Engineer: The target is a nucleoside 2-deoxyribosyltransferase from the Rhizobium/Agrobacterium group. Where is the site?

Analyst: It spans helices bearing Arg44, Phe48, Gln51 and Trp85, and loops bearing Phe57, Val58 and Phe66. All structures here are computed, and each effect on binding is a judgment from a modelled interface, not a measurement.

Engineer: The target sequence is MDINEAAKDNFQDETEQPLIFVGGPIQHAIVGSGMVERAESPIRKIHFMVQTFDFPFVSAHVAEAFGEMTNSFSPDEVTHRDYNWMRQCNLFMAVLPSDEDGRLIRTDGTHIELGWAAALGKPIIILAHSDAHSQLSHLVKGLSTVANCAIVPLERVVERSEILRQAIVDRLGAGGFAKREELIEN

The starting minibinder, our first reference, is MKVYVSEKDGIRVVRTEDGSWKLVEYRSEGKRRYLAVDKNGIARQISEEQADELEEILEAAEREAEREAR

Folding the sequences together gives this model.
Amino acid sequence: MDINEAAKDNFQDETEQPLIFVGGPIQHAIVGSGMVERAESPIRKIHFMVQTFDFPFVSAHVAEAFGEMTNSFSPDEVTHRDYNWMRQCNLFMAVLPSDEDGRLIRTDGTHIELGWAAALGKPIIILAHSDAHSQLSHLVKGLSTVANCAIVPLERVVERSEILRQAIVDRLGAGGFAKREELIEN
Amino acid sequence: MKVYVSEKDGIRVVRTEDGSWKLVEYRSEGKRRYLAVDKNGIARQISEEQADELEEILEAAEREAEREAR
Repeated sequence: MDINEAAKDNFQDETEQPLIFVGGPIQHAIVGSGMVERAESPIRKIHFMVQTFDFPFVSAHVAEAFGEMTNSFSPDEVTHRDYNWMRQCNLFMAVLPSDEDGRLIRTDGTHIELGWAAALGKPIIILAHSDAHSQLSHLVKGLSTVANCAIVPLERVVERSEILRQAIVDRLGAGGFAKREELIEN
Repeated sequence: MKVYVSEKDGIRVVRTEDGSWKLVEYRSEGKRRYLAVDKNGIARQISEEQADELEEILEAAEREAEREAR
């Protein structure tokens, strides 16, 4: 049995929706690290919202099975995977959460991906807690001067998910749900 | 091809050994939610009925592969 053939009719016919690349720090997202009460991490909540809005998406969190497969991938594989996703996506969403002390969680990989998204002309949503805004680098705070980018308060999105849905619509523009970039073959 | 099942932190994953397909099941807001993840890593929300079908497809492929193994 060819799983890809058997699955296509049931699971891949949603080609009209824009593809969202959801990024953010992986180790913190796995979870439960430092969290006594099993509170859902912000990144997990964002994945739930994107799913509820019925957008197709890619993310390292899902590809690495929320940690189950994280050590199964080499740096070369991760870099090629994420860059291919960046070229394919219609929007990059960078989740930049804070820890329990209100400190922005550092993530070099997501910042590299922000640079790729900006250079490739992808719409960008940055989700960060309002109290952490002063901790963002100058290049993140000023990204909207050179890219189609909005910084959206993560705590407001968690409280009211429609804020995120509207931000996605705004970045994609009227009728912008229909296209994804083609893969570049060089 | 083998199929692996894992569950951690309330997230259940059924995947092929080669990673060509995954079913991801988790709870949020008291509801079970399901993602089908294709060979390119693209995740799409699916219904519980579709999730049952996907898991059945993966298990059938495992049975076929085991029958054909050398």

Replacements are always in the binder, and the residues they touch are the target's. What about Arg15Lys + Arg33Asp + Gln50Glu? Arg15 forms a salt bridge with Glu68, Arg33 rests on Phe48, and Gln50 hydrogen-bonds to Asn10's backbone.

Analyst: That variant ranks lower. The salt bridge and hydrogen bond disappear, and Asp33 only grazes Phe48. A short carboxylate probably covers an aromatic ring poorly.

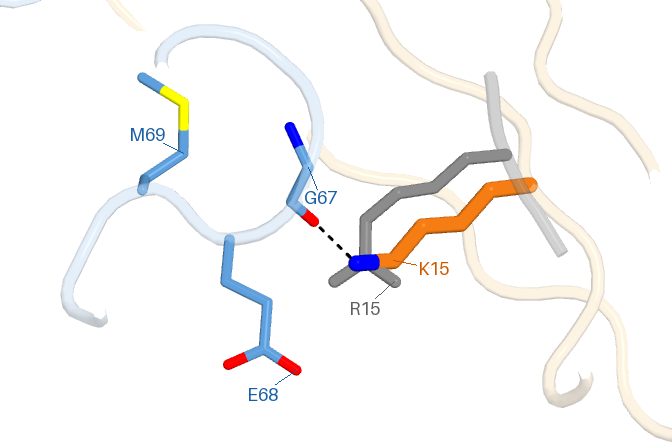
Arg15Lys near target Glu68 and Met69, with the old side chain gray, the new one orange and target residues blue. Dashes in these pictures mark polar contacts in a single prediction; the text follows the consensus of the predictions, so the two can differ.

Engineer: And Arg44Met + Ala60Leu + Ala61Met? Binder Arg44 lies against Gln12 and Pro56, while the helical Ala60 skims Met1 and Ala61 meets Ile3.

Analyst: It is predicted to be strongly deleterious. No reliable docking arrangement emerges, so there are no contacts to explain why.

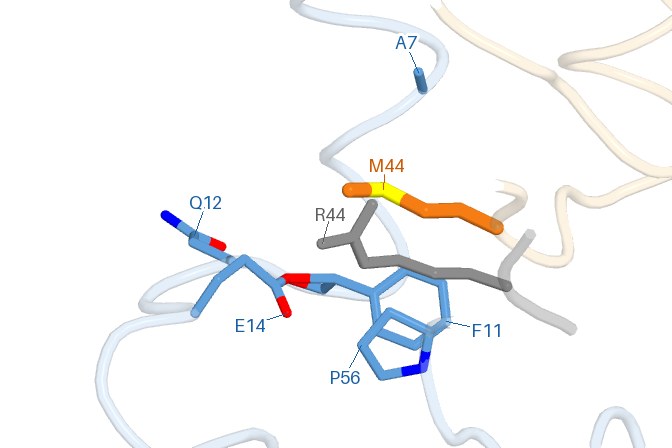
Arg44Met near target Gln12 and Pro56.

Engineer: What about Gly41Phe + Ile42Trp + Gln50Trp? In strand 5, Gly41 brushes Phe57 and Trp85, and Ile42 sits against Leu19 and Val58. Gln50 touches Asn10 and Phe11.

Analyst: This ranks far lower, with the binder's placement uncertain. Three large rings may be more than the interface can accommodate.

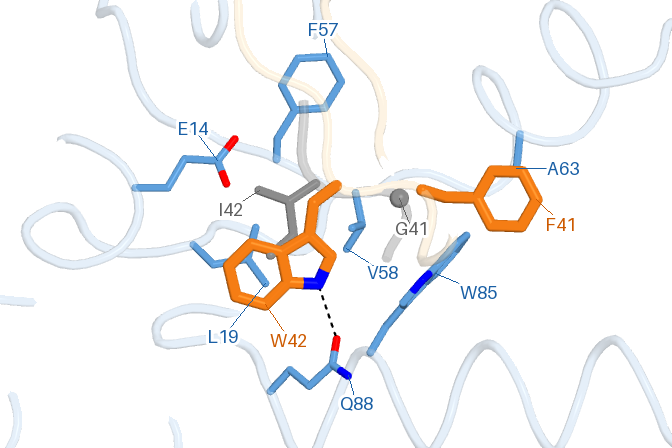
Ile42Trp and Gly41Phe near target Leu19, Val58 and Trp85.

Engineer: Take Ile11Thr + Ser28Phe + Leu54Ile. Ile11 contacts target Arg44 and Phe66, Ser28 meets Phe48, and Leu54 meets Phe11.

Analyst: The set is predicted to be deleterious. Phe28 adds contact with Lys45, but Thr11 loses Phe66 and Ile54 loses Phe11. Uncovering those rings may outweigh the gain.

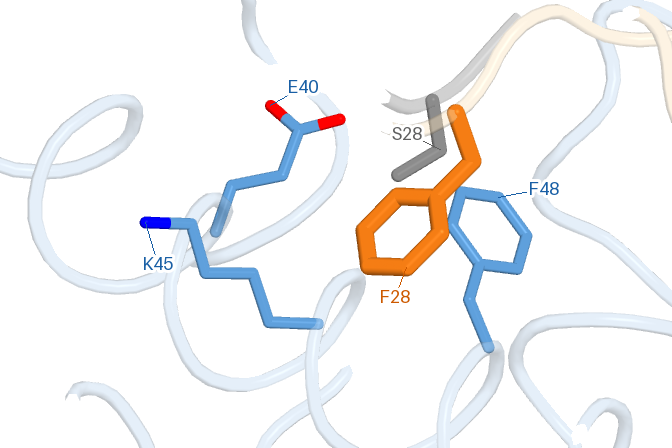
Ser28Phe near target Lys45 and Phe48.

Engineer: How about Lys22Met + Arg33Tyr + Ala36Gly? Lys22 in strand 3 grazes Val62, Ala63 and Met69. In strand 4, Arg33 rests on Phe48 and Ala36 on Phe11.

Analyst: It ranks far higher and becomes the reference. Met22 settles against Ala63 and Ala65, Tyr33 keeps Phe48, and Gly36 nearly leaves Phe11. Methionine plausibly suits that nonpolar patch better than charged lysine, though no replacement is isolated.

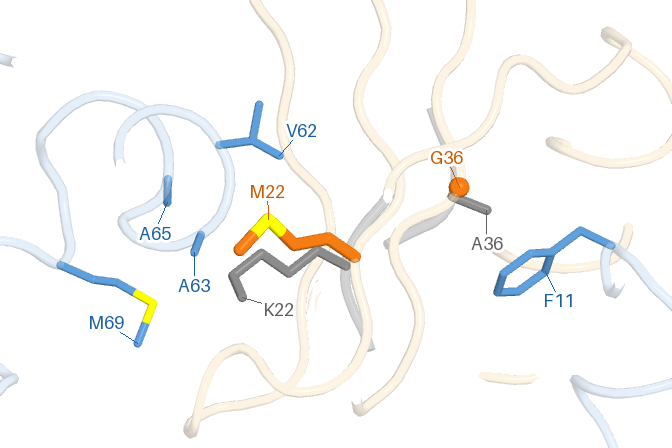
Lys22Met and Ala36Gly near target Phe11, Ala63 and Ala65.

Engineer: Next is Asp9Pro + Tyr33Arg + Lys39Glu. Loop residues Asp9 and Lys39 lie by target Arg44 and Asn4 respectively, and Tyr33 covers Phe48.

Analyst: The variant ranks lower, although Arg33 hydrogen-bonds to Thr52 and Glu39 pairs with Lys8. Binder Tyr26 loses its hold on Gln51, which may offset those additions.

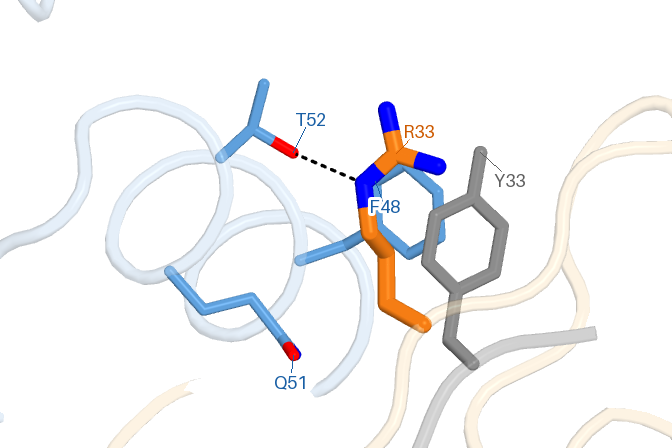
Tyr33Arg near target Phe48 and Thr52.

Engineer: And Met22Phe + Leu58Lys + Ala61Phe? Met22 touches Ala63 and Ala65, while Leu58 and Ala61 in the helix both meet Ile3.

Analyst: These are predicted to be strongly deleterious. Phe22 trades Ala65 for Met69, Phe61 keeps Ile3, and Lys58 makes no lasting contact. Binder Arg15 also loses its salt bridge. Placing a charge beside nonpolar Ile3 may contribute.

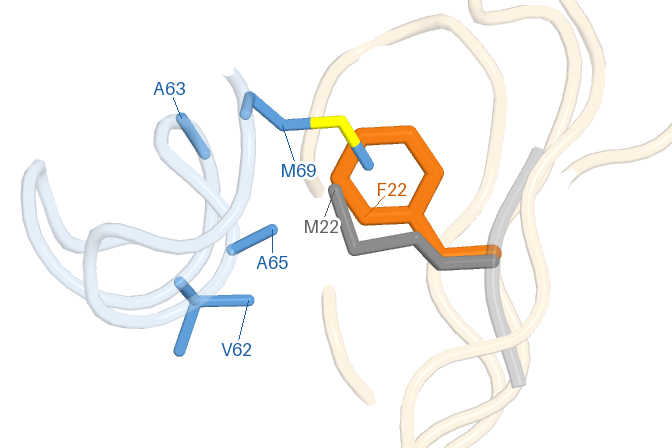
Met22Phe near target Ala63, Ala65 and Met69.

Engineer: What of Val13Glu + Gly19Lys + Tyr33Met? Val13 in strand 2 leans on Phe66, Gly19 skims Met69, and Tyr33 meets Phe48.

Analyst: That ranks far lower. Met33 retains Phe48, but Glu13 puts a charge against Phe66, and binder Ser6 and Arg15 lose their bonds to Glu68. An acid may be unwelcome near both an aromatic ring and another acid.

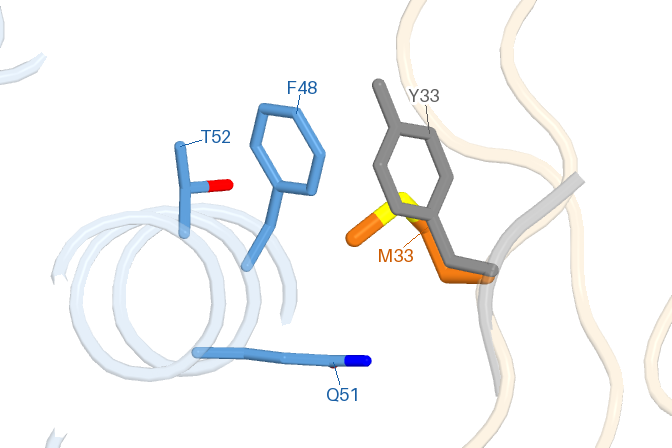
Tyr33Met near target Phe48 and Gln51.

Engineer: Consider Arg15Tyr + Gly41Thr + Ile57Arg. Arg15 pairs with Glu68, Gly41 brushes Trp85, and Ile57 touches Ala6 and Ala7.

Analyst: The prediction is again strongly deleterious. Tyr15 cannot form the salt bridge, and Arg57 keeps only Ala6. Thr41 hydrogen-bonds to Trp85, but binder Asn40 loses its backbone bond there. Both replacements of Gly41 accompany large drops, suggesting little room.

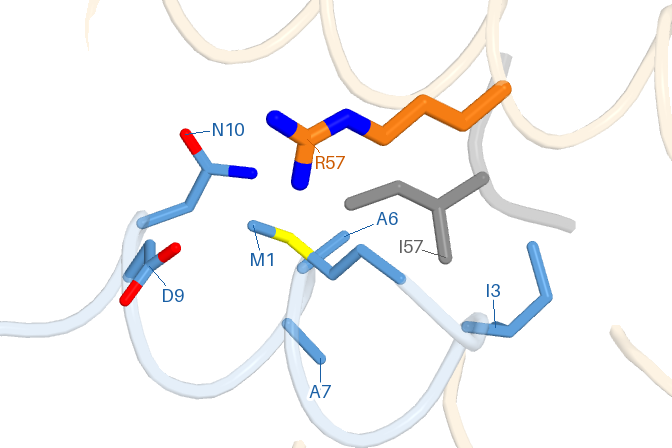
Ile57Arg near target Ala6 and Ala7.

Engineer: And Ile11Leu + Ser28Met + Tyr33Arg? Ile11 meets target Arg44 and Phe66, and the other two meet Phe48.

Analyst: This is predicted to be neutral, so the reference stays. Leu11 keeps both partners, unlike threonine, suggesting that nonpolar bulk matters there. Met28 holds Phe48 while Arg33 leaves it, so Tyr33 seems dispensable in this combination.

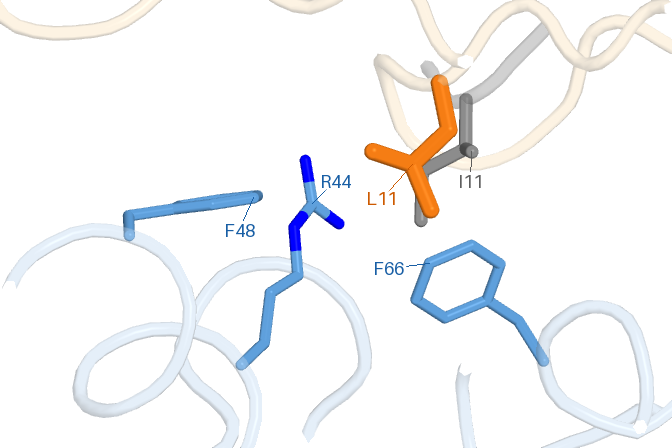
Ile11Leu near target Arg44 and Phe66.

Engineer: What about Trp21Leu + Tyr26Met + Ser28Glu, all in strand 3? Trp21 touches Ile3, Ala7 and Phe11 and hydrogen-bonds to Asn4. Tyr26 meets Phe48 and bonds to Gln51, and Ser28 meets Phe48.

Analyst: The trio is predicted to be beneficial and is carried forward. Leu21 keeps the nonpolar partners, Met26 only grazes Gln51, and Glu28 stays on Phe48. Binder Ser20 and Lys39 gain backbone bonds to Asn4, perhaps because leucine leaves room. Several other bonds vanish, so the explanation is incomplete.

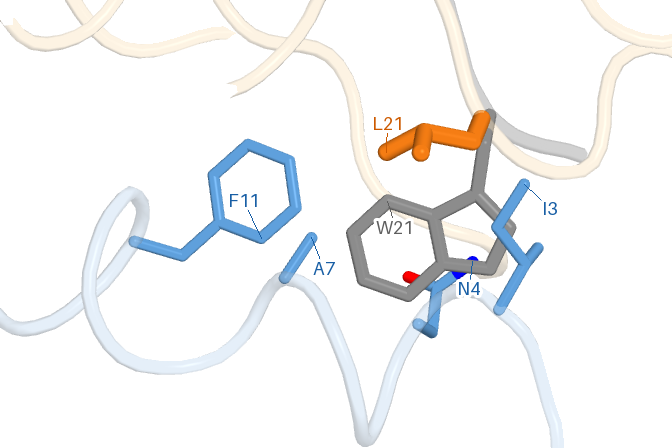
Trp21Leu near target Ile3, Asn4, Ala7 and Phe11.

Engineer: Then Asp9Trp + Val24Phe + Ile57Thr? Asp9's backbone bonds to target Arg44, Val24 touches Phe66, and Ile57 covers Ile3, Ala6 and Ala7.

Analyst: It ranks lower, and the binder shifts. Trp9 keeps the backbone bond and Phe24 adds Val62 and Ala65, but Thr57 detaches. Threonine may be too small and polar for that patch.

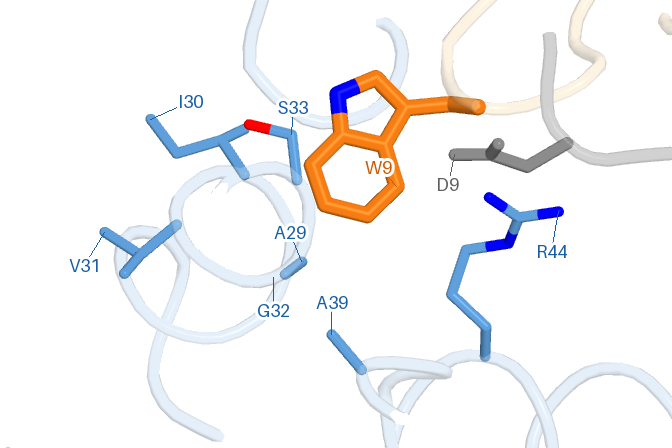
Asp9Trp near target Arg44.

Engineer: How does Ala43Leu + Gln45Ile + Glu53Pro fare? Ala43 pairs backbone to backbone with Phe57, Gln45 bonds to Gln51's backbone, and Glu53 bonds to Asn10.

Analyst: It ranks far lower, with no dependable complex. Leucine might crowd the backbone pairing, isoleucine has no side-chain hydrogen bond to offer, and proline could disrupt the binder's helix.

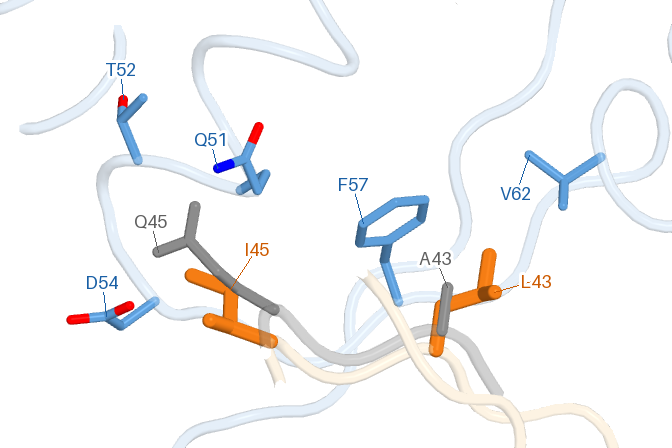
Ala43Leu and Gln45Ile near target Gln51 and Phe57.

Engineer: And Leu35Val + Lys39Thr + Ile42Met? Leu35 touches Gln51 and Phe57, Lys39 pairs with Asp2 and bonds to Asn4, and Ile42 meets Leu19 and Val58.

Analyst: A strongly deleterious effect is predicted. Val35 loses Phe57, Met42 loses Val58, and Thr39 loses both polar bonds. The Phe57 and Val58 stretch seems to need closely fitting side chains.

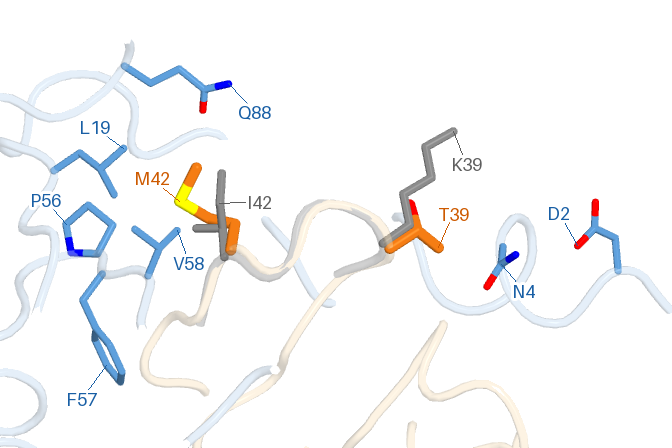
Ile42Met and Lys39Thr near target Asp2, Asn4, Leu19 and Val58.

Engineer: What about Lys31Glu + Gln45Ser + Ala61Ile? Lys31 in strand 4 has no lasting partner, Gln45 bonds to Gln51's backbone, and Ala61 touches Ile3.

Analyst: This ranks higher and becomes the reference. The binder shifts: Glu31 reaches Phe48, Ser45 hydrogen-bonds to Gln51, and Ile61 leaves the target. Binder Met26, Arg27 and Glu28 now engage target Arg44, which probably repays the contacts lost at Ile3 and Asn4.

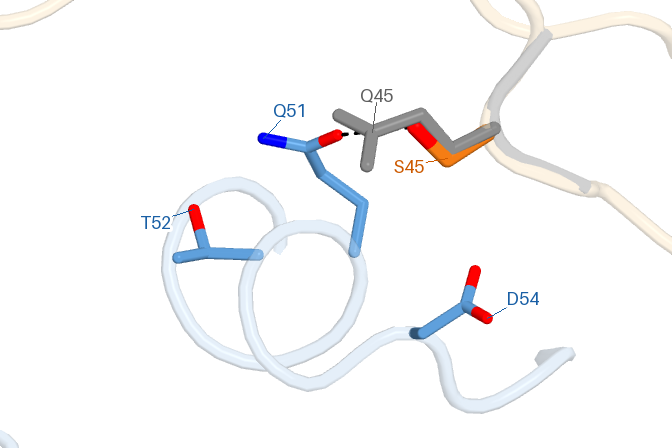
Gln45Ser near target Gln51.

Engineer: Take Val24Met + Glu29Gln + Arg44Phe. Val24 meets Phe66, Glu29 meets Phe48, and binder Arg44 now pairs with Glu16.

Analyst: The ranking is about level, leaving the reference unchanged. Met24 adds Val62 and Ala65, Gln29 keeps Phe48, and Phe44 lies against Phe11 and Pro56. Added nonpolar contact may balance the lost salt bridge.

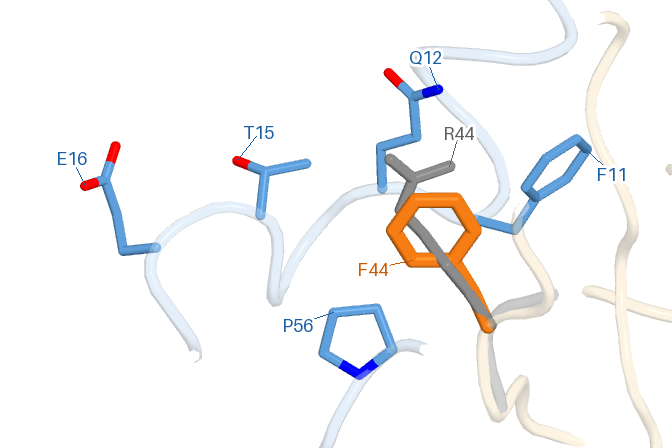
Arg44Phe near target Phe11, Glu16 and Pro56.

Engineer: And Arg27Gln + Glu29Gln + Leu35Phe? Arg27's backbone bonds to target Arg44, Glu29 touches Phe48, and Leu35 meets Gln51 and Phe57.

Analyst: They are predicted to be deleterious. Gln27 keeps its bond and Phe35 adds Val62, but Gln29 and binder Glu31 both leave Phe48. Since Gln29 also appears in a neutral variant, the larger ring at 35 may be nudging the sheet away.

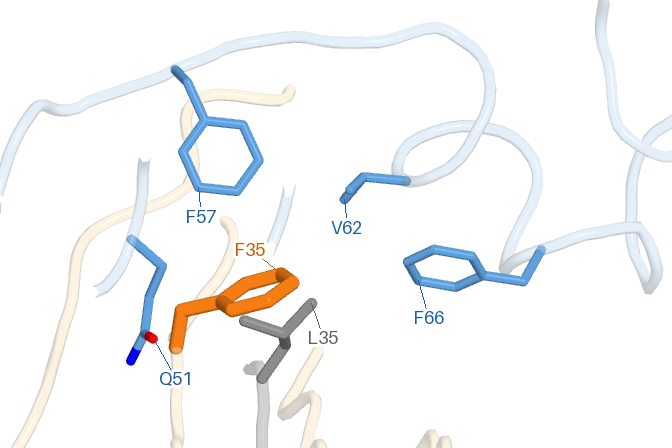
Leu35Phe near target Gln51, Phe57 and Val62.

Engineer: What of Arg27Glu + Glu28Leu + Glu31Tyr? Arg27 bonds to target Arg44 through its backbone, Glu28 forms a salt bridge with it, and both glutamates touch Phe48.

Analyst: The prediction is neutral. Glu27 keeps the backbone bond, Leu28 rests on Lys45 and Phe48, and Tyr31 only skims Phe48. The salt bridge appears replaceable, perhaps by leucine's nonpolar contact.

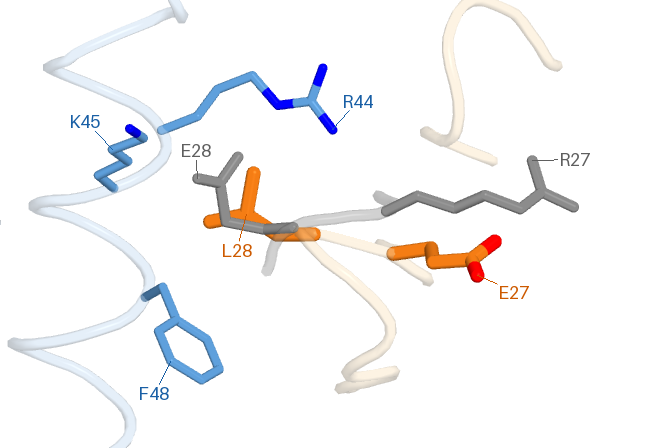
Glu28Leu and Arg27Glu near target Arg44, Lys45 and Phe48.

Engineer: Which design is best overall?

Analyst: The one carrying Trp21Leu + Lys22Met + Tyr26Met + Ser28Glu + Lys31Glu + Arg33Tyr + Ala36Gly + Gln45Ser + Ala61Ile. It ranks far above the start, with a confidently predicted interface. Its sequence is MKVYVSEKDGIRVVRTEDGSLMLVEMREEGERYYLGVDKNGIARSISEEQADELEEILEAIEREAEREAR

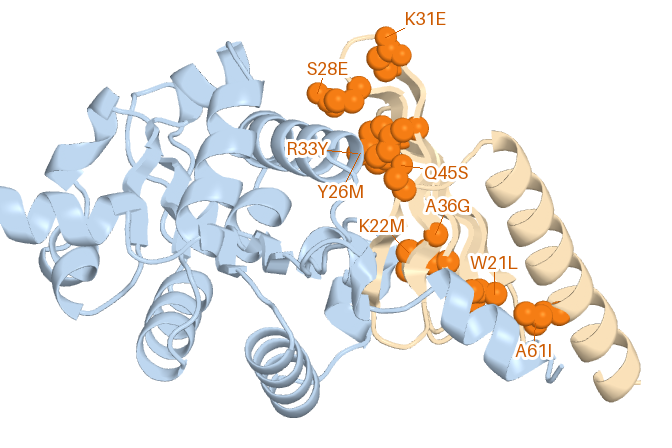
The final complex, with the target pale blue, the binder pale orange and side chains differing from the start as orange spheres.

Engineer: So what does this target want?

Analyst: The predictions favor a sheet that covers its exposed aromatic rings. Nonpolar binder residues at 11, 13, 24 and 26 surround Phe66. Positions 28, 29, 31 and 33 cover Phe48, with varied side chains tolerated at 28. Leu35 fits Phe57, and Ile42 fits Leu19 and Val58.

They also favor keeping the backbone bonds from binder positions 9 and 27 to target Arg44, from 40 to Trp85 and from 43 to Phe57, along with a small hydrogen-bonding residue at 45 facing Gln51. The salt bridges from binder 28 and 44 seem negotiable.

Replacements come in groups, so the cautions are inferences: avoid bulk at 41 and 43, reshaping 35 or 42, polar or charged residues at 11 and 13, and proline within the helix.